Mutating a minibinder against a DUF1840 protein

Target, a DUF1840 domain-containing protein from Betaproteobacteria: MALVIFRSKAAADITMFAENARRIFEILGRPESPRGVITSEQVPDALQQLNAAVEEEKTQLNTGPAGTKNNEPSEPLQARGITFSQRAFPLIEMLRAAQKKGADVTWGT

Starting binder, a helical design of 72 residues: SEEEEAEAIAVLSILYDVIDALAEYFKAGEPEEGMRIAKKIFELTKGRFTPAARIFILNAIKALWDYFSKNN

A model of the two together, with the target as the first chain:
């Protein structure tokens, strides 16, 4: 299992397995690469793309379970139940911080 | 603080990685390999996280191991 480490001067490092990072790159329309950059100028579009994927997943998962309305469980699921939204959250927060501070996001170094 | 929030988000990314490793290898019938990988992930936190955050991560790894051991 290979790890990808995302870095930005705006945030603490974020790690994820390469298989999970591949999904991120697909959503961003970027080729999978052992190293790369989302420049500060590209960060707003990347953030919009990831947020759109998160919203699409929430719509698919939130089909209205019985009982209380759309409850969000507070406890983590087993790894088989970890959603894309959960996996992407740390990187989305890095991108938000990078957007706020005008920073790049890099990986593979 | 902003630094504490950034560290907490980074801790969360580590825990997702540990959950993935343990769940995959428990499912494969190789739980000890899952723990070996979790320990390697923990070693990568050295020098990158505060001692308090590293203690939290270590305790979380132990709790996740116990959880998967009881449910497999």
């Amino acid at each position: 299992m290979a790890l990808v480490i995302f870095r930005s001067k705006a945030a603490a490092d974020i790690t994820m397995f390469a298989e999970n990072a591949r999904r991120i790159f697909e959503i961003l329309g970027r080729p999978e690469s052992p190293r790369g950059v989302i420049t500060s100028e590209q960060v707003p579009d990347a953030l919009q793309q990831l947020n759109a994927a998160v919203e699409e997943e929430k719509t698919q998962l939130n089909t209205g379970p019985a009982g209380t309305k759309n409850n969000e469980p507070s406890e983590p699921l087993q790894a088989r139940g970890i959603t894309f939204s959960q996996r992407a959250f740390p990187l989305i927060e890095m991108l938000r911080a990078a957007q706020k501070k005008g920073a790049d996001v890099t990986w593979g170094t | 603080s902003e630094e504490e929030e950034a560290e907490a988000i980074a801790v969360l990314s580590i825990l997702y990685d540990v959950i993935d490793a343990l769940a995959e290898y428990f499912k494969a019938g190789e739980p000890e390999e899952g723990m070996r990988i979790a320990k390697k992930i923990f070693e990568l936190t050295k020098g990158r996280f505060t001692p308090a955050a590293r203690i939290f991560i270590l305790n979380a790894i132990k709790a996740l191991w116990d959880y998967f051991s009881k449910n497999n």

The target site combines strand residues (L3, I14 to F17), a loop (A10 to D13) and a helical surface (Q86, R87, F89, P90). All structures and binding outcomes here are computed predictions, not measurements.

1. Is I14V/D17V harmful or helpful? In the binder's first helix, I14 touches target T15, while D17 hydrogen-bonds to T15 and meets target F17. Prediction: helpful, apparently. V17 nestles against target L3, T15, M16 and F17, a largely nonpolar patch that probably prefers valine to a charge, though either mutation could contribute. Both enter the working design.

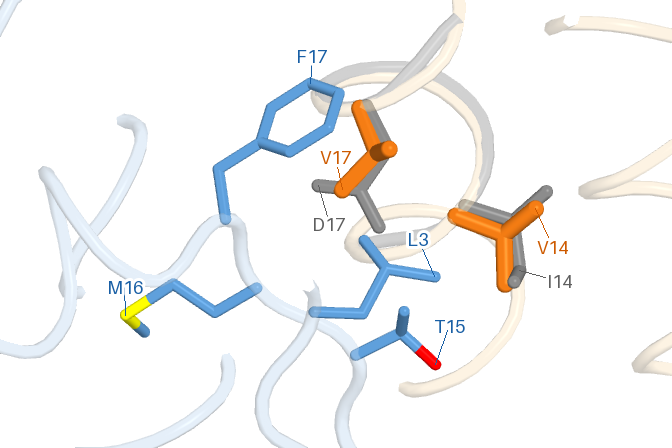
I14V/D17V beside target L3, T15, M16 and F17, with old side chains gray, new ones orange and target residues blue. Here and below, any dashes link polar atoms that lie close in one sampled model; the text goes by what most predictions agree on, which may be fewer bonds.

2. Could L12K/Y25V boost affinity? On the first helix, L12 rests on target F89 and Y25 on target M1. Prediction: no, it likely reduces binding. K12 still reaches F89, but V25 has no stable partner. A charge beside an aromatic ring, the lost tyrosine contact, or both may be responsible.

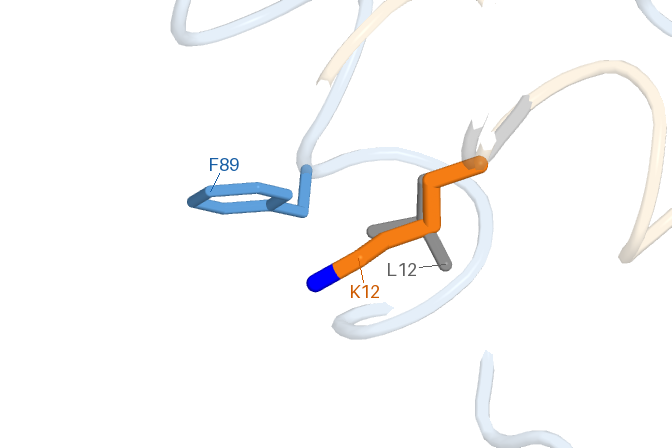
L12K beside target F89.

3. How does E7D/R48E affect complex formation? Binder E7 grazes target A12, and loop residue R48 forms a salt bridge with target D13. Prediction: complex formation is strongly disfavoured. D7 remains marginal, while E48 puts a negative charge beside D13, plausibly turning attraction into repulsion. Binder E2 also loses its bridge to target K101.

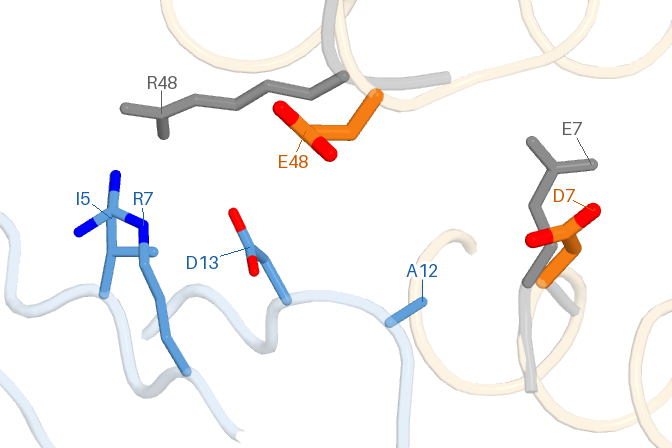
E7D/R48E near target R7, A12 and D13.

4. Does D20W/A21H help or hurt? Binder D20 touches target F17 and pairs with target R87; A21 only brushes target M1 and F17. Prediction: it hurts badly. The binder cannot be placed reliably, so blaming the lost charge pair or added bulk is conjecture.

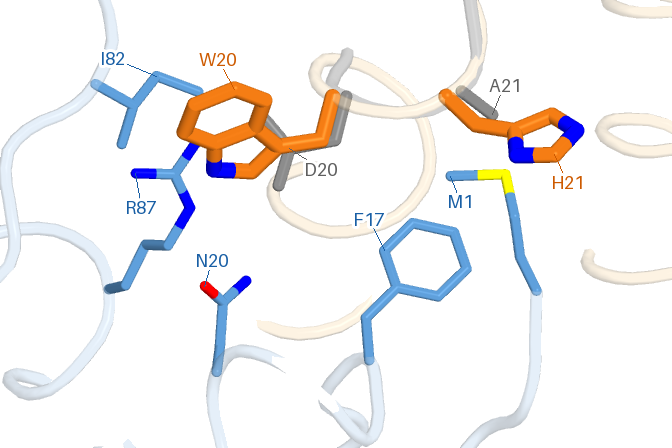
D20W/A21H overlaid on the earlier pose, near target M1, F17 and R87.

5. Is A21L harmful or helpful? This first-helix alanine hardly reaches target M1 and F17. Prediction: neither, apparently. Leucine makes fuller contact with both, yet brings no evident benefit, so the working design keeps alanine.

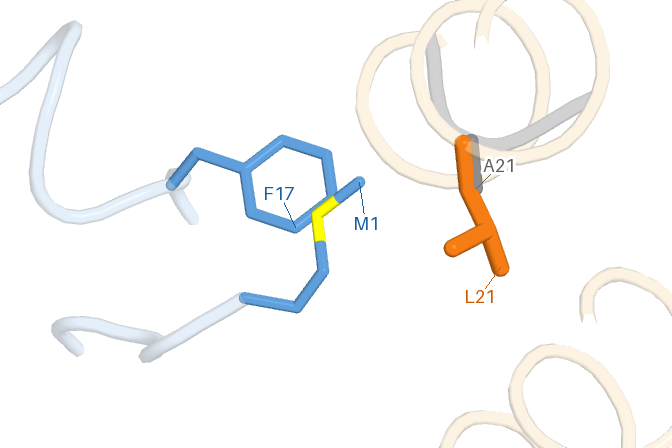
A21L beside target M1 and F17.

6. Could Y16H/V17L strengthen binding? Binder Y16 lies across target I82, Q86, R87 and P90, and V17 covers the strand patch. Prediction: no, it likely reduces binding sharply. L17 keeps valine's partners, but H16 misses R87. The smaller ring may cover the helical surface less well, although leucine's shape could also matter.

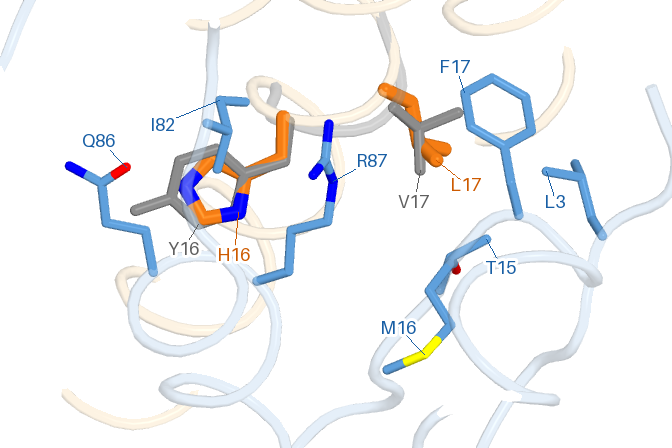
Y16H/V17L among target T15, F17, I82, Q86 and R87.

7. What does E2R/V17I do to complex formation? Near the binder's start, E2 bridges to target K101; V17 sits on the strand patch. Prediction: complex formation is heavily disfavoured. I17 touches the same residues, while R2 approaches positively charged target K100. Repulsion is a plausible cause, but isoleucine's share is unresolved.

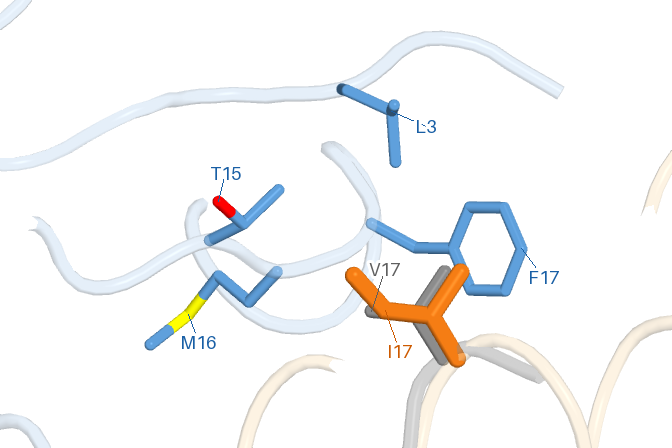
V17I against target L3, T15, M16 and F17.

8. Does V17F/I41V help or hurt? V17 occupies the strand patch, and I41, in the binder's second helix, skims target F17. Prediction: it helps. The new phenylalanine retains valine's partners, V41 meets target T15, and binder D20 regains a hydrogen bond to target N20. The two helices may fit the strand better together. Both mutations join the working design.

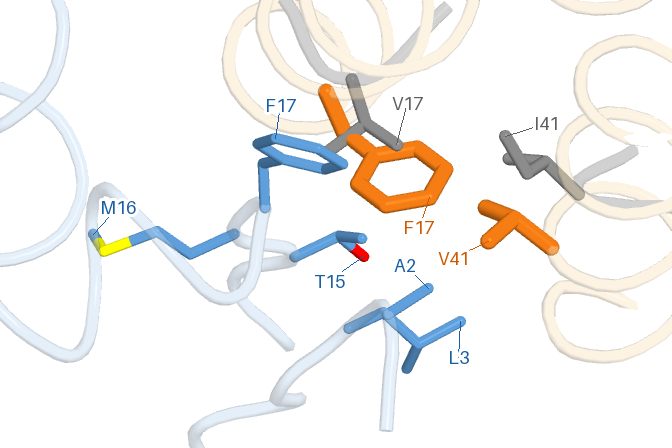
V17F/I41V near target L3, T15, M16 and F17.

9. Is E7V/R48Y harmful or helpful? Binder E7 lightly touches target A12, and R48 pairs with target D13. Prediction: harmful, apparently. V7 makes no lasting contact, and Y48 lies against A12. The salt bridge disappears, as does binder S13's hydrogen bond to the target T15 backbone; either loss could explain the decline.

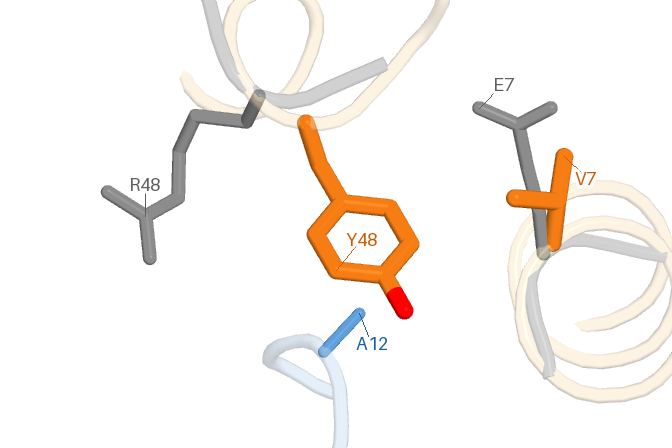
E7V/R48Y near target A12, with the old binder overlaid on the new pose.

10. Could R48N boost affinity? Binder R48 bridges to target D13 but also sits near the like charge of target R7. Prediction: no, binding likely falls steeply. No dependable binding arrangement emerges. This single mutation suggests that arginine's reach and attraction to D13 outweigh any repulsion from R7.

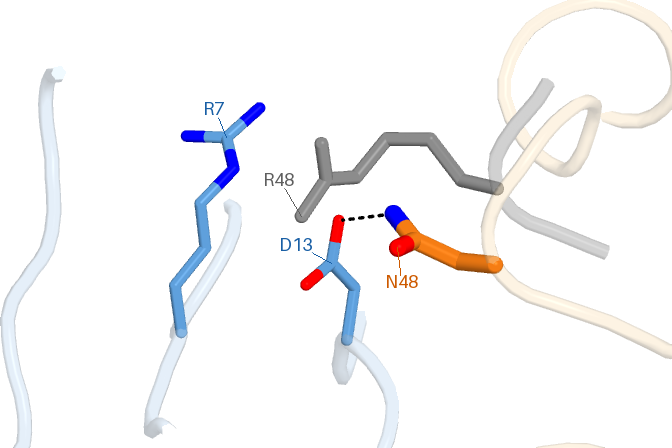
R48N near target R7 and D13.

11. How does A6L affect complex formation? Early in the first helix, A6 scarcely contacts target A12. Prediction: complex formation is favoured. Leucine reaches target A11 and A97, probably burying nonpolar surface between the loop and a helix. It joins the working design.

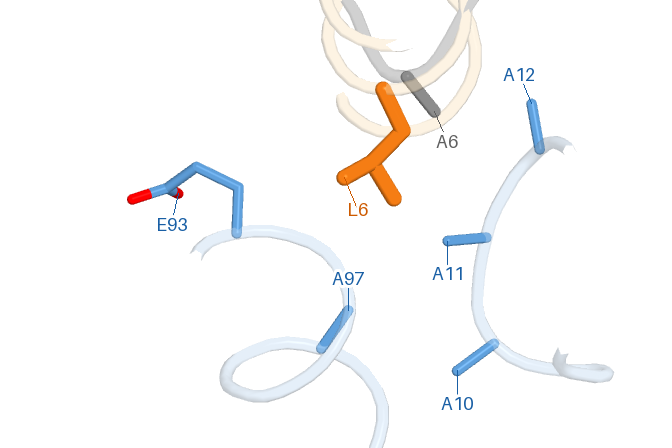
A6L among target A11, A12, E93 and A97.

12. Does D20K/F49L help or hurt? Binder D20 touches target F17, hydrogen-bonds to N20 and pairs with R87; binder loop residue F49 grazes target D13. Prediction: it hurts greatly. The binder's placement becomes uncertain. Lysine might repel R87, but F49L could also contribute.

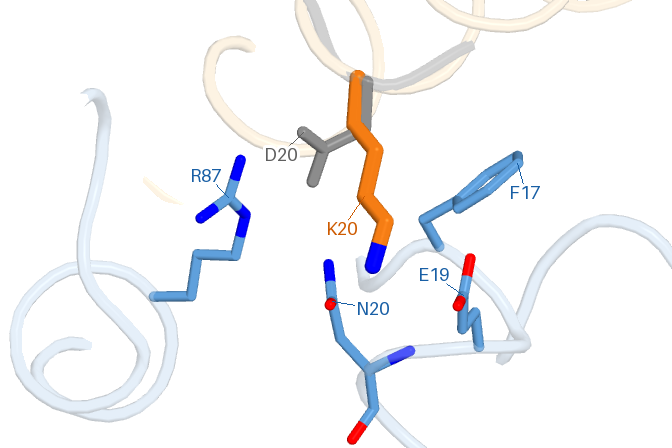
D20K overlaid on the earlier pose, near target F17, N20 and R87.

13. Is V14I/F17D harmful or helpful? Binder V14 brushes target T15 and binder F17 covers the strand patch; both revert to their starting residues. Prediction: harmful, apparently. I14 contacts T15 more fully, but D17 keeps only target M16 and F17. This again suggests that the patch prefers a nonpolar partner.

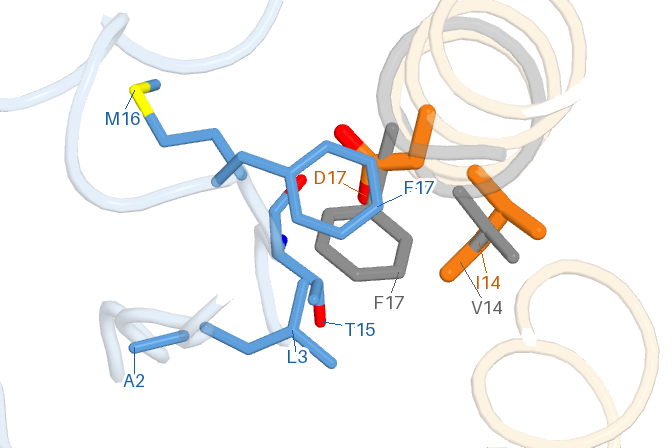
V14I/F17D beside target L3, T15, M16 and F17.

14. Could S13E strengthen binding? Binder S13 sits against target I14 and P90 and hydrogen-bonds to the T15 backbone. Prediction: no, it likely weakens binding severely. There is no trustworthy pose to inspect, but glutamate is probably too large, and too costly to bury, in serine's place.

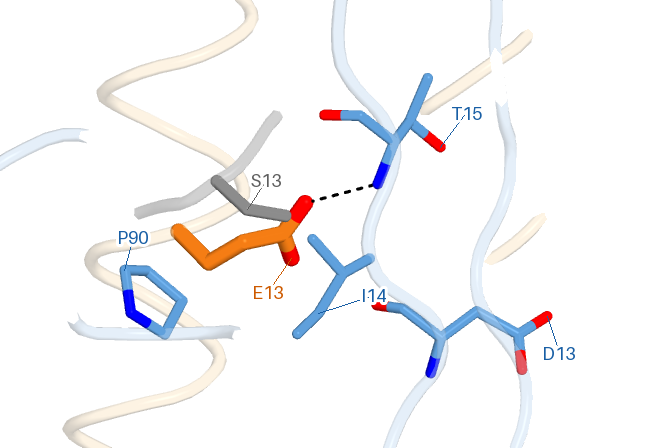
S13E among target D13, I14, T15 and P90.

15. What does F17V do to complex formation? Binder F17 contacts target L3, T15, M16 and F17. Prediction: complex formation is essentially unaffected. Valine reaches the same residues, so the ring seems dispensable, hinting that I41V mattered in variant 8. The working design keeps phenylalanine.

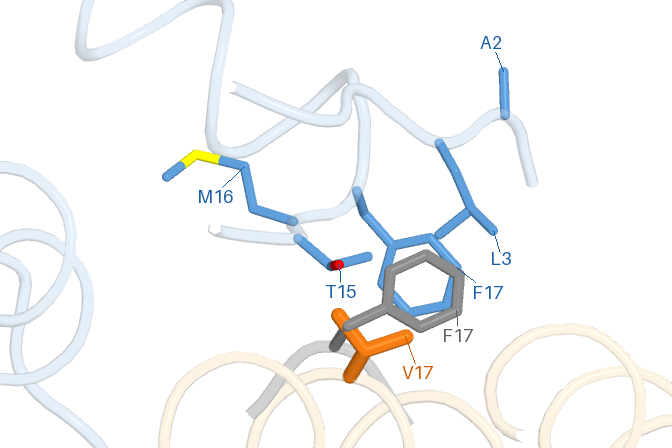
F17V against target L3, T15, M16 and F17.

16. Does F17I/V41E help or hurt? Binder F17 covers the strand patch, and V41 rests on target T15. Prediction: it hurts considerably. I17 keeps the patch contacts, while E41 only skims target L3 and T15. A charge may be unwelcome here, but isoleucine also appears in variant 7 and may share the blame.

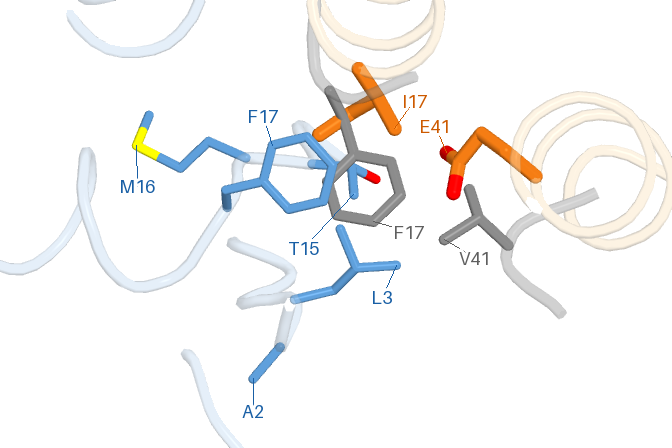
F17I/V41E near target L3, T15, M16 and F17.

The best design is variant 11, which carries A6L/I14V/D17F/I41V and is predicted to bind far better than the start: SEEEELEAIAVLSVLYFVIDALAEYFKAGEPEEGMRIAKKVFELTKGRFTPAARIFILNAIKALWDYFSKNN

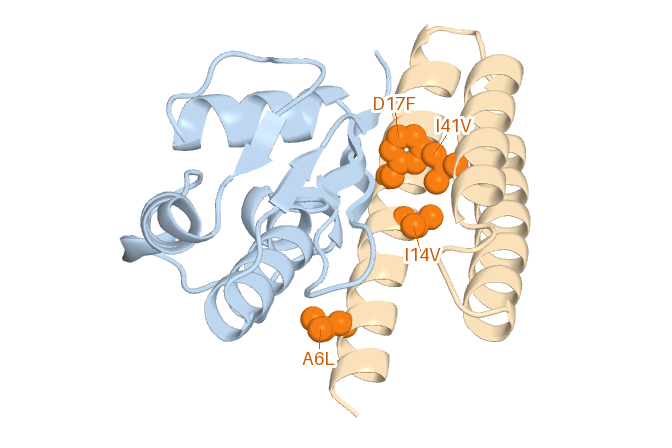
The final complex, with the target pale blue, the binder pale orange and side chains that differ from the start as orange spheres.

The predictions favour a binder whose first helix carries most of the interface. It offers leucine at 6 to target A11 and A97, a small hydrogen-bonding serine at 13 to the target strand, and valine or phenylalanine at 17 to the strand patch. Paired mutations also support, less directly, leucine at 12, tyrosine at 16 and valines at 14 and 41.

Around this core, the predictions favour complementary charges: most clearly binder R48 against target D13, and probably binder D20 against target R87 and binder E2 near target K100 and K101. They argue against reversing those charges, placing glutamate at 13 or, more tentatively, putting charges at 12, 17 or 41. Leucine and isoleucine at 17 appear only in poorly performing pairs, so not every nonpolar residue can be assumed to suit that position.